How does a small protein hold a surface that is mostly greasy but dotted with positive charge? On this target, W3, L6, I10, C11, C13 and M14 offer aromatic, aliphatic and sulfur-bearing side chains, while K7, K28 and R43 carry positive charge close by. A binder has to cover the first group without ignoring the second. The target is an acyltransferase from Bacillota, an enzyme that moves acyl groups between molecules, and the sequence shown may be only one domain of it.

Target sequence: MDWFRLKHTICLCMQSTGFKRADYIRKKKLFRHVGDHCMFMFRKLPLYGDLISIGNNVFFASNVSLVTHDVTHKMLNCYDPDLKLTEYIGCIDIGDNVFVGANTTILYNSRIPSNTIIGANSFVNKKLMDGGVYAGSPVRYICSMEEFLNKRKKYTLQVKRKKSQLSEATIDEAWKQFNALKEKNSGE

The binder is a minibinder of 66 residues. No one has measured binding here: every structure and every outcome below is a computer prediction.

Starting binder: MDPDEQEVKQISAELLRLATSDDNPATTKADQARHYARALQLLARLRELRRGGSKGARARIRRTYG

Predicted structure:
Amino acid sequence: MDWFRLKHTICLCMQSTGFKRADYIRKKKLFRHVGDHCMFMFRKLPLYGDLISIGNNVFFASNVSLVTHDVTHKMLNCYDPDLKLTEYIGCIDIGDNVFVGANTTILYNSRIPSNTIIGANSFVNKKLMDGGVYAGSPVRYICSMEEFLNKRKKYTLQVKRKKSQLSEATIDEAWKQFNALKEKNSGE
Amino acid sequence: MDPDEQEVKQISAELLRLATSDDNPATTKADQARHYARALQLLARLRELRRGGSKGARARIRRTYG
């Protein structure tokens, strides 16, 4: 890792919140673009930040990876030295009002349009045409943002905390609601 | 405070000072090279401190089950 990437990774690790980490990247111009009100849980600066453009109100949960390149050329050039391939790089473009769930990988040459939710443990490997909810590896369309919002509005648990811990009443209500959920067959 | 924990905090503060040093417009490329070399030394020291903690944890586990 060169000094430029190392020093910014050190500074990024020292930011206390994901909001501060996103603001640090925006102010230091470490990506092509980062809009306002973003939250990034990652602490290691992605490689080739100039290939990454992110709009406003974008949230990356834990362990989201932005992959701008691959090094398969190193293996392929050993397999066939006459190939003399170079590193493959590509861009990542993310619109406004986007949430990306934990443990998701976003590959080069991907676009996540505005008003999109990506479920946890997903693989984004293409330019998505429309907003909405996607999940899976690779991602598939699940439902519209409107449908998701309508379902989400029905959730009524009021989260109460004592310092940074959930209150006992909140925990009990969460388990009560879990026990009321319908079981599903693998085909549903 | 545990002496190892105190050393980790001191190293972290020094790493931050080195990492922000380029914000000073008087910083030369020679300064940057020195900061980088020092940062690598401090990261190696942090790695050693983690190994010592891991060895201590393994020793306690053996006592409990041995």

In the starting model, two binder helices do the work. On helix 1, L15, L16 and A19 cover target residues I10, C11, M14 and K7, while D22 and D23 form salt bridges with K7 and K28. On helix 2, Q32, H35, Y36 and A39 gather around W3, and Y36 and L43 reach L6. This is the first best design so far, and each mutant is compared with whichever design holds that place.

Begin with two leucines. L16, on helix 1, rests against the target's C11 and M14; L43, on helix 2, rests against L6. The mutations are L16I and L43A, made together. If you have time, could you check whether this mutant gives the target a stronger partner than the best design so far? No, the prediction is a weaker one, and the starting design stays in place. The model settles on no reliable pose, so the new contacts can't be read. A likely reason is that alanine leaves less greasy surface for L6, though the pair doesn't show which mutation matters.

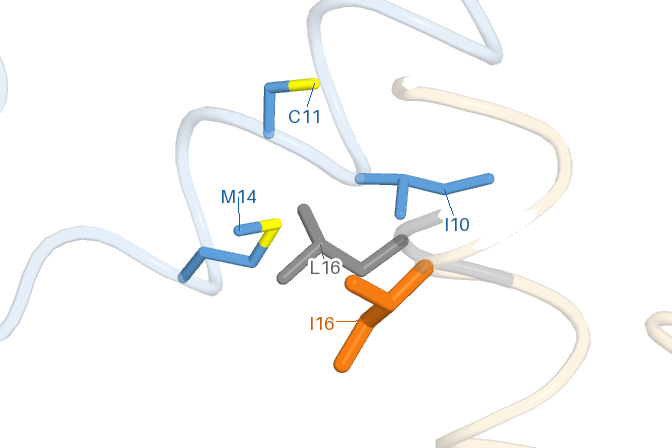
Close-up of L16I, old side chain gray and new one orange, with target residues I10, C11 and M14 in blue. Dashes in these pictures mark polar contacts in a single prediction; some don't hold up in repeat predictions, and the text doesn't count them.

Next, a charged residue. D22, on helix 1, lies against K7 and forms a salt bridge with it. The mutation is D22V. Is this mutant better, worse or the same as the best design so far for binding the target? Worse, according to the prediction, so the starting design remains. Its pose is too uncertain to show what V22 touches. Valine has no charge to offer a lysine, which probably accounts for at least part of the loss.

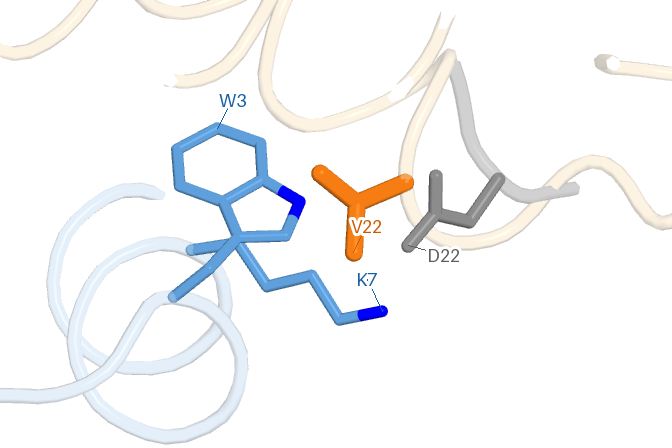
Close-up of D22V, laid onto the earlier design's pose, with target residues W3 and K7.

Now move to helix 2, where H35 sits against W3 and Q41 has no steady contact with the target. The mutations are H35N and Q41E. True or false: relative to the best design so far, this mutant should favor binding to the target? False; predicted binding is about unchanged, and the starting design is kept. N35 still sits against W3, and E41 touches nothing steadily. Both side chains at 35 are polar and both keep the tryptophan contact, which may be why so little changes.

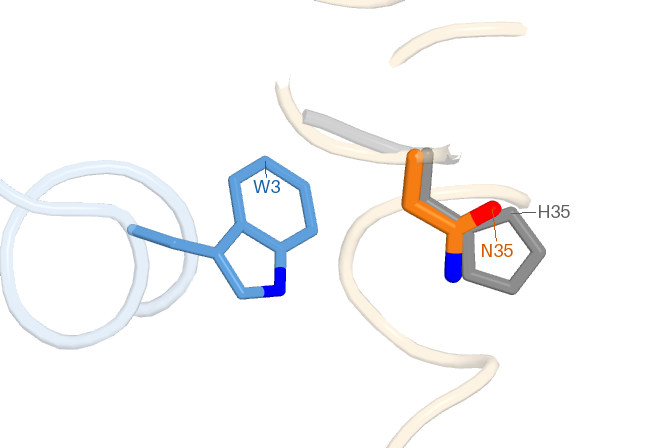
Close-up of H35N, with target residue W3.

Two more helix 2 residues meet W3. Q32 lies against it, while Y36 touches both W3 and L6 and its side chain hydrogen-bonds to the backbone of M1. The mutations are Q32R and Y36H. Does this mutant lose affinity for the target? No, it is predicted to gain affinity, and it becomes the best design so far. R32 stays on W3. H36 keeps W3 and the M1 hydrogen bond, but trades L6 for D2. Elsewhere, the backbone of R63 now hydrogen-bonds to the target's R43, and T64 meets M14. Those extra contacts from helix 3 may help, but the pair leaves open which mutation brings the gain.

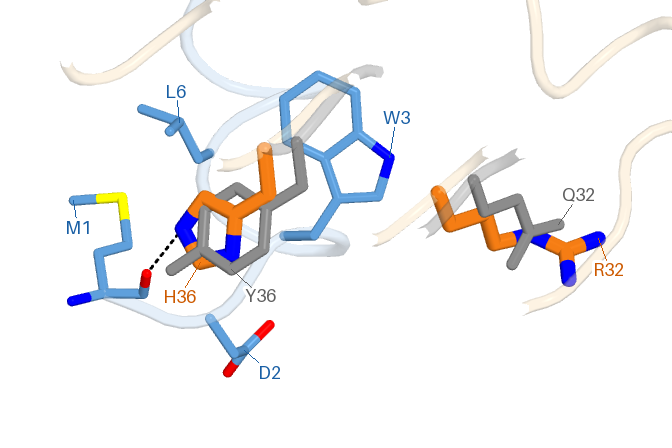
Close-up of Q32R and Y36H, with target residues M1, D2, W3 and L6.

What if position 36 goes back while R32 stays? H36 now touches D2 and W3 and hydrogen-bonds to the backbone of M1. The mutation is H36Y. Does this mutant hold on to the target more tightly? Seemingly not; its predicted grip loosens greatly, and H36 stays. No dependable pose emerges, so the contacts don't explain the size of the drop. Tyrosine did make good contacts here in the starting model, next to Q32, so the residue can't be called unsuitable in itself.

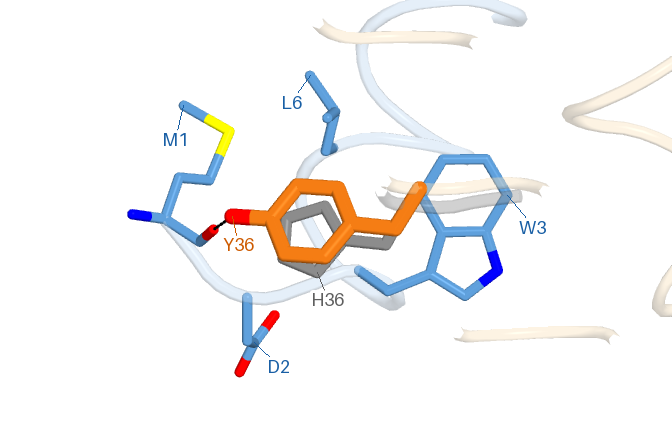
Close-up of H36Y, with target residues M1, D2, W3 and L6.

Consider acids on both helices. D23, on helix 1, forms a salt bridge with K28, and L43, on helix 2, covers L6. The mutations are D23E and L43E. Could you check whether this mutant makes a stronger partner for the target than the best design so far? No, it is predicted to be a far weaker one, and the best design so far is unchanged. The model can't place it with confidence. D23E keeps the negative charge, whereas L43E puts a charge beside greasy L6, so L43E is the likelier culprit, though the pair doesn't prove it.

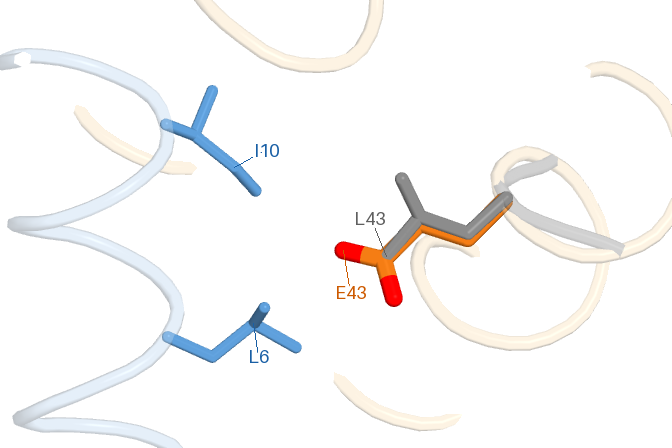
Close-up of L43E, laid onto the earlier design's pose, with target residues L6 and I10.

Would one aromatic ring like another? R32, on helix 2, lies against W3. The mutation is R32W. Can you tell whether this mutant is better, worse or the same as the best design so far? Far worse, by the prediction, so R32 is retained. With no trustworthy pose, W32's contacts are unknown. Tryptophan is bulky, and it may simply not fit beside W3 here.

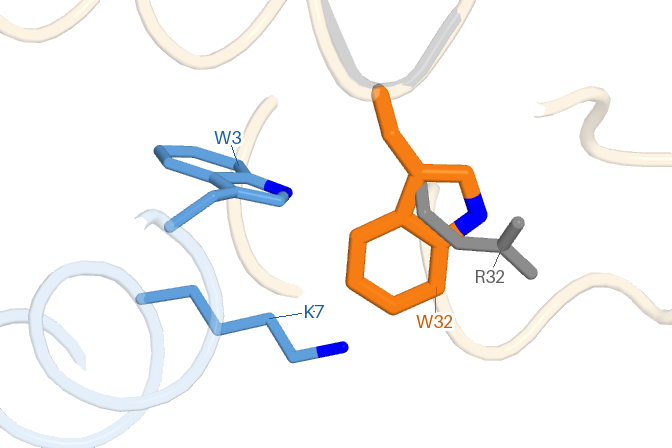
Close-up of R32W, laid onto the earlier design's pose, with target residues W3 and K7.

Return to D22. In the current model it holds K7 through contact and a salt bridge, and it also hydrogen-bonds to W3. The mutation is D22A. True or false: relative to the best design so far, this mutant should favor binding? False; it is predicted to disfavor binding strongly, and D22 stays. The pose can't be trusted, so A22's surroundings are unclear. Like valine, alanine can't supply the charge that K7 meets in aspartate, which fits both results at this position.

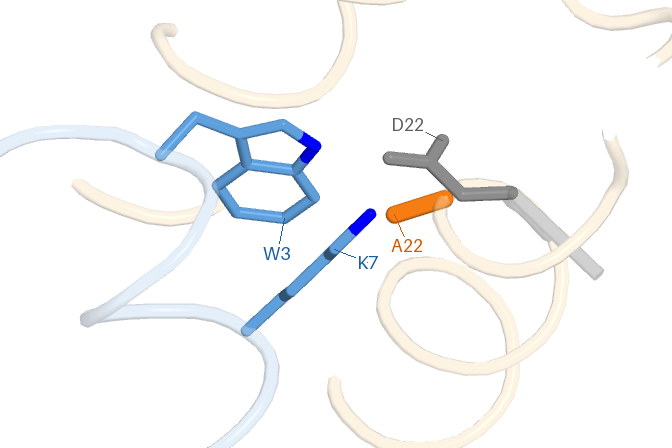
Close-up of D22A, laid onto the earlier design's pose, with target residues W3 and K7.

Position 32 comes up once more, with R32 still against W3. The mutation is R32Q, which restores the starting residue while keeping H36. Does this mutant lose affinity for the target? No, it is expected to gain affinity, and it takes over as the best design so far. Q32 keeps the contact with W3, while T64 lets go of M14. The contacts don't explain the gain. The result does say something about the earlier pair: H36 with Q32 is predicted to beat the start without any help from R32.

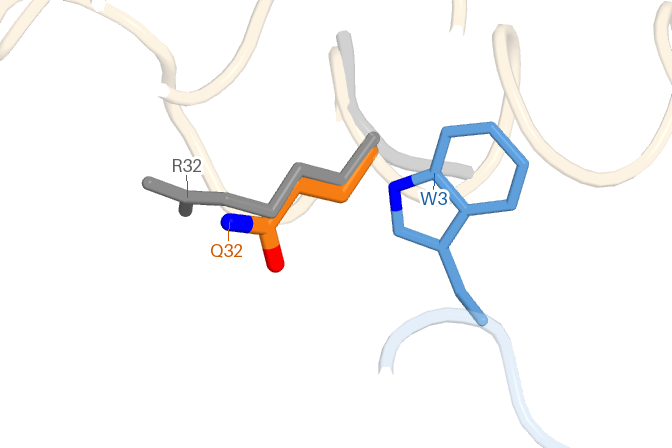
Close-up of R32Q, with target residue W3.

Small and greasy residues are next. A19, on helix 1, nestles against K7 and I10; L40, on helix 2, only grazes L6. The mutations are A19L and L40I. Does this mutant hold on to the target more tightly? Seemingly not; its grip is predicted to loosen severely, and the best design so far stands. The model gives no firm pose. Leucine is much larger than alanine and may crowd helix 1 against the target, but L40I can't be ruled out as a contributor.

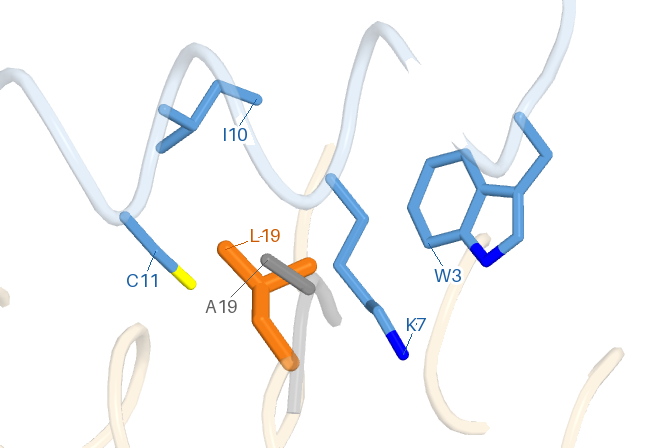
Close-up of A19L, with target residues W3, K7, I10 and C11.

Two neighbors near the end of helix 1 follow. T20 makes only slight contact with C11, and D23 forms a salt bridge with K28. The mutations are T20M and D23W. If you can spare a moment, is this mutant a stronger partner for the target than the best design so far? No, a far weaker one is predicted, and the mutant is set aside. Again the pose is unreliable. D23W gives up a negative charge near K28 and both mutations add bulk, so either could be to blame.

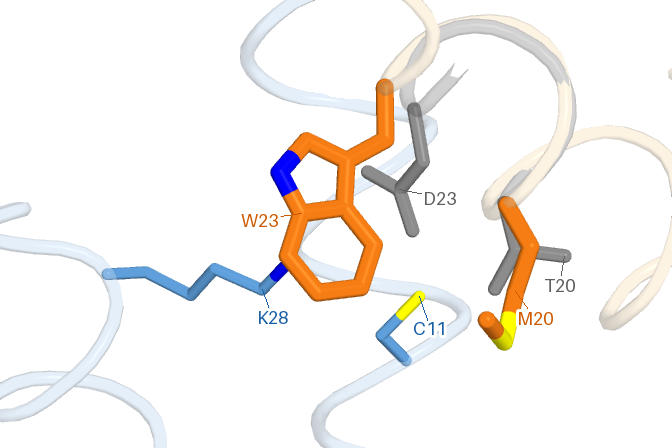
Close-up of T20M and D23W, laid onto the earlier design's pose, with target residues C11 and K28.

Now for helix 3. The backbone of R63 hydrogen-bonds to the target's R43. The mutation is R63K, which keeps the positive charge. Is this mutant better, worse or the same for binding the target? Far worse, the prediction says, so R63 remains. K63 has no steady contact with the target. Since the lost bond belonged to the backbone, the change may lie in how helix 3 rests on the target rather than in charge.

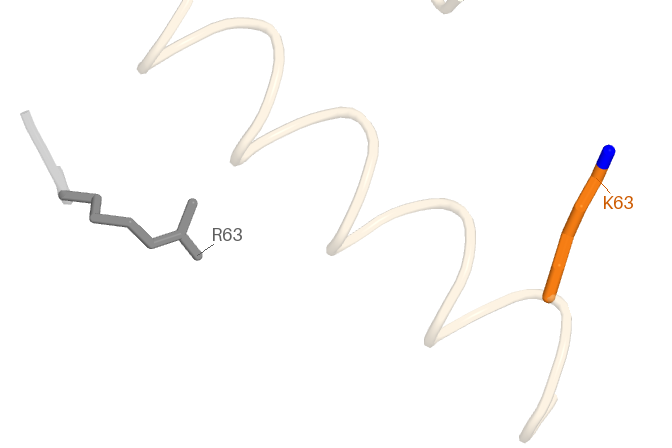
Close-up of R63K, with the old binder laid onto the new pose; no target residue is close enough to be drawn.

Can a residue that touches nothing matter? G56, also on helix 3, has no steady contact with the target. The mutation is G56A. True or false: relative to the best design so far, this mutant should favor binding? True, and by a wide margin in the prediction; it becomes the best design so far. A56 touches nothing steadily either. T64 gains contact with C13, while D23 loses its salt bridge with K28. Alanine favors a helix more than glycine does, so a steadier helix 3 is a plausible reason.

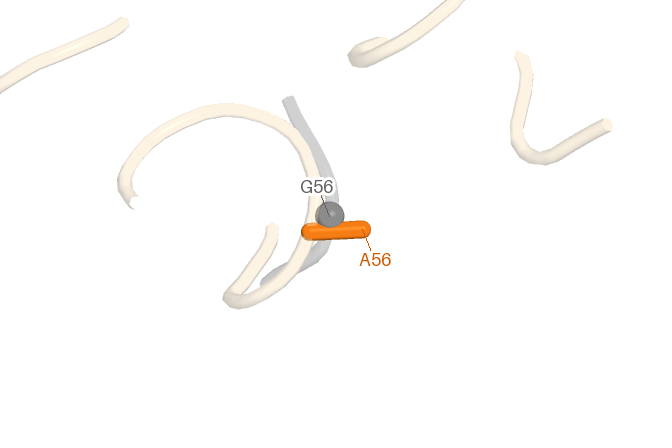
Close-up of G56A; no target residue is close enough to be drawn.

H35 still sits against W3 in this new design. The mutation is H35N, this time alone. Does the mutant lose affinity for the target? No, affinity is predicted to be about the same, and H35 is kept. N35 also sits against W3. This agrees with the earlier mutant that carried Q41E, and it suggests that either polar side chain serves here.

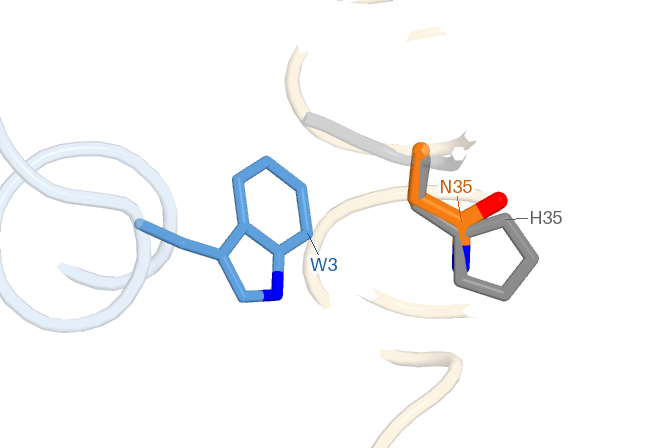
Close-up of H35N, with target residue W3.

Back on helix 1, L18 just grazes W3, and D22 holds K7 by contact and a salt bridge. The mutations are L18W and D22Y. Does this mutant hold on to the target more tightly? Seemingly not; the predicted grip is far looser, and the best design so far is unchanged. Yet W18 covers W3, L6, K7 and I10. Y22 has no steady contact, though D23 picks up a salt bridge with K7. On helix 2, L40 reaches W3 and H36 hydrogen-bonds to it, but Q32 and H35 leave W3 and H36 loses the M1 backbone. The big new aromatic may be displacing helix 2, so added contacts needn't mean better predicted binding.

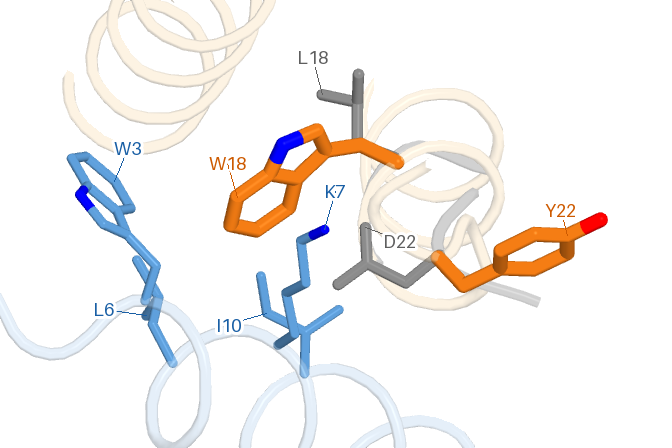
Close-up of L18W and D22Y, with target residues W3, L6, K7 and I10.

Tyrosine returns to position 36, now with Q32 and A56 in place. H36 touches D2 and W3 and hydrogen-bonds to the backbone of M1; R47, on helix 2, has no steady contact. The mutations are H36Y and R47A. Would this mutant give the target a stronger partner than the best design so far? No, the prediction is a roughly equivalent one, and H36 and R47 stay. Y36 keeps W3 and the M1 hydrogen bond and swaps D2 for L6, while A47 touches nothing steadily. Both rings can serve W3 and M1, it seems, but how well tyrosine does depends on the rest of the design.

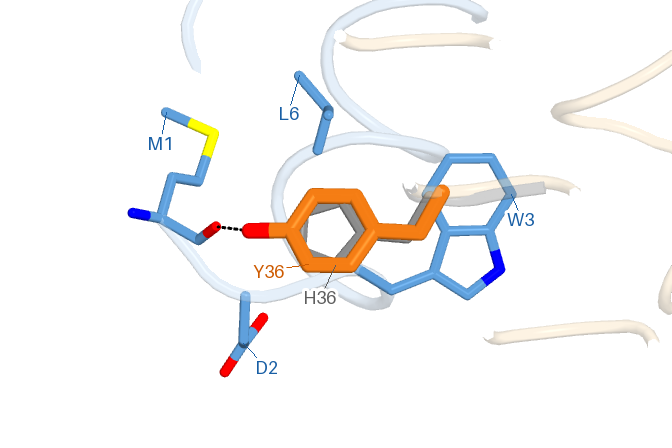
Close-up of H36Y, with target residues M1, D2, W3 and L6.

Last comes Y65, on helix 3, which lies against C13 and M14. The mutation is Y65Q. Is this mutant better, worse or the same as the best design so far? Far worse, by the prediction, so Y65 stays. Q65 has no steady contact. T64 loses both C13 and its backbone hydrogen bond to R43, while D23 regains its salt bridge with K28. Glutamine lacks tyrosine's aromatic surface, which probably weakens the hold on C13 and M14.

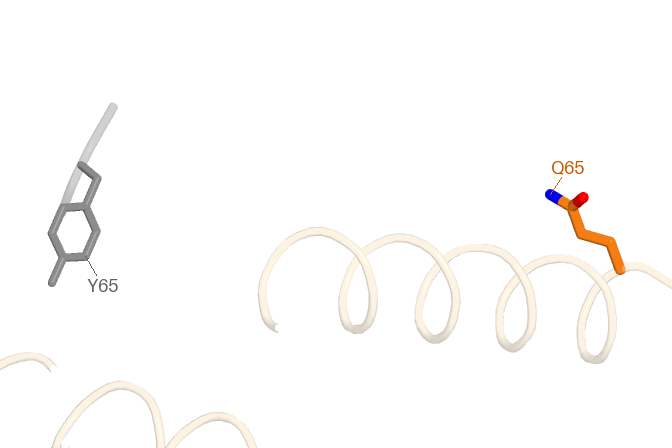
Close-up of Y65Q, with the old binder laid onto the new pose; no target residue is close enough to be drawn.

The overall best is therefore the design that carries Y36H and G56A relative to the start, and it is predicted to bind far better than the start.

Final binder: MDPDEQEVKQISAELLRLATSDDNPATTKADQARHHARALQLLARLRELRRGGSKAARARIRRTYG

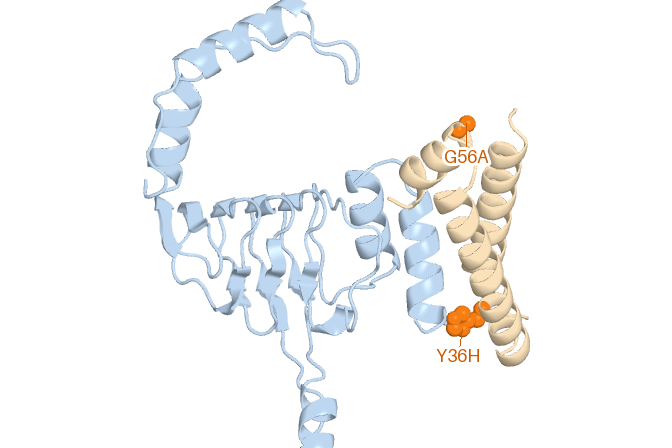
The whole final complex, target pale blue and binder pale orange, with the side chains that differ from the start shown as orange spheres.

What does this target want from a binder? The predictions favor three helices sharing the work. On helix 1, they favor aspartate at 22 to answer K7: valine and alanine both lose, and tyrosine loses as part of a pair. L15, L16 and A19 cover the greasy stretch around I10 and M14. A small residue looks wise at 19 and a leucine at 16, though both were changed only alongside other mutations. D23 is less clear, because its salt bridge with K28 is absent from the best model.

On helix 2, W3 wants close but modest company. Glutamine is favored at 32 over arginine and especially tryptophan, and histidine or asparagine does equally well at 35. Position 36 suits a ring that can also hydrogen-bond to the M1 backbone; histidine is the safer choice, since tyrosine's result varies with the design around it. Greasy residues at 40 and 43 suit L6, and a charge at 43 looks risky, with the doubt that a paired mutation brings.

On helix 3, the predictions favor arginine at 63, an aromatic tyrosine at 65 to cover C13 and M14, and alanine at 56, which supports binding without touching the target. What they advise against is removing the charge that faces K7, forcing bulk in beside W3, and judging a mutant by its number of contacts alone.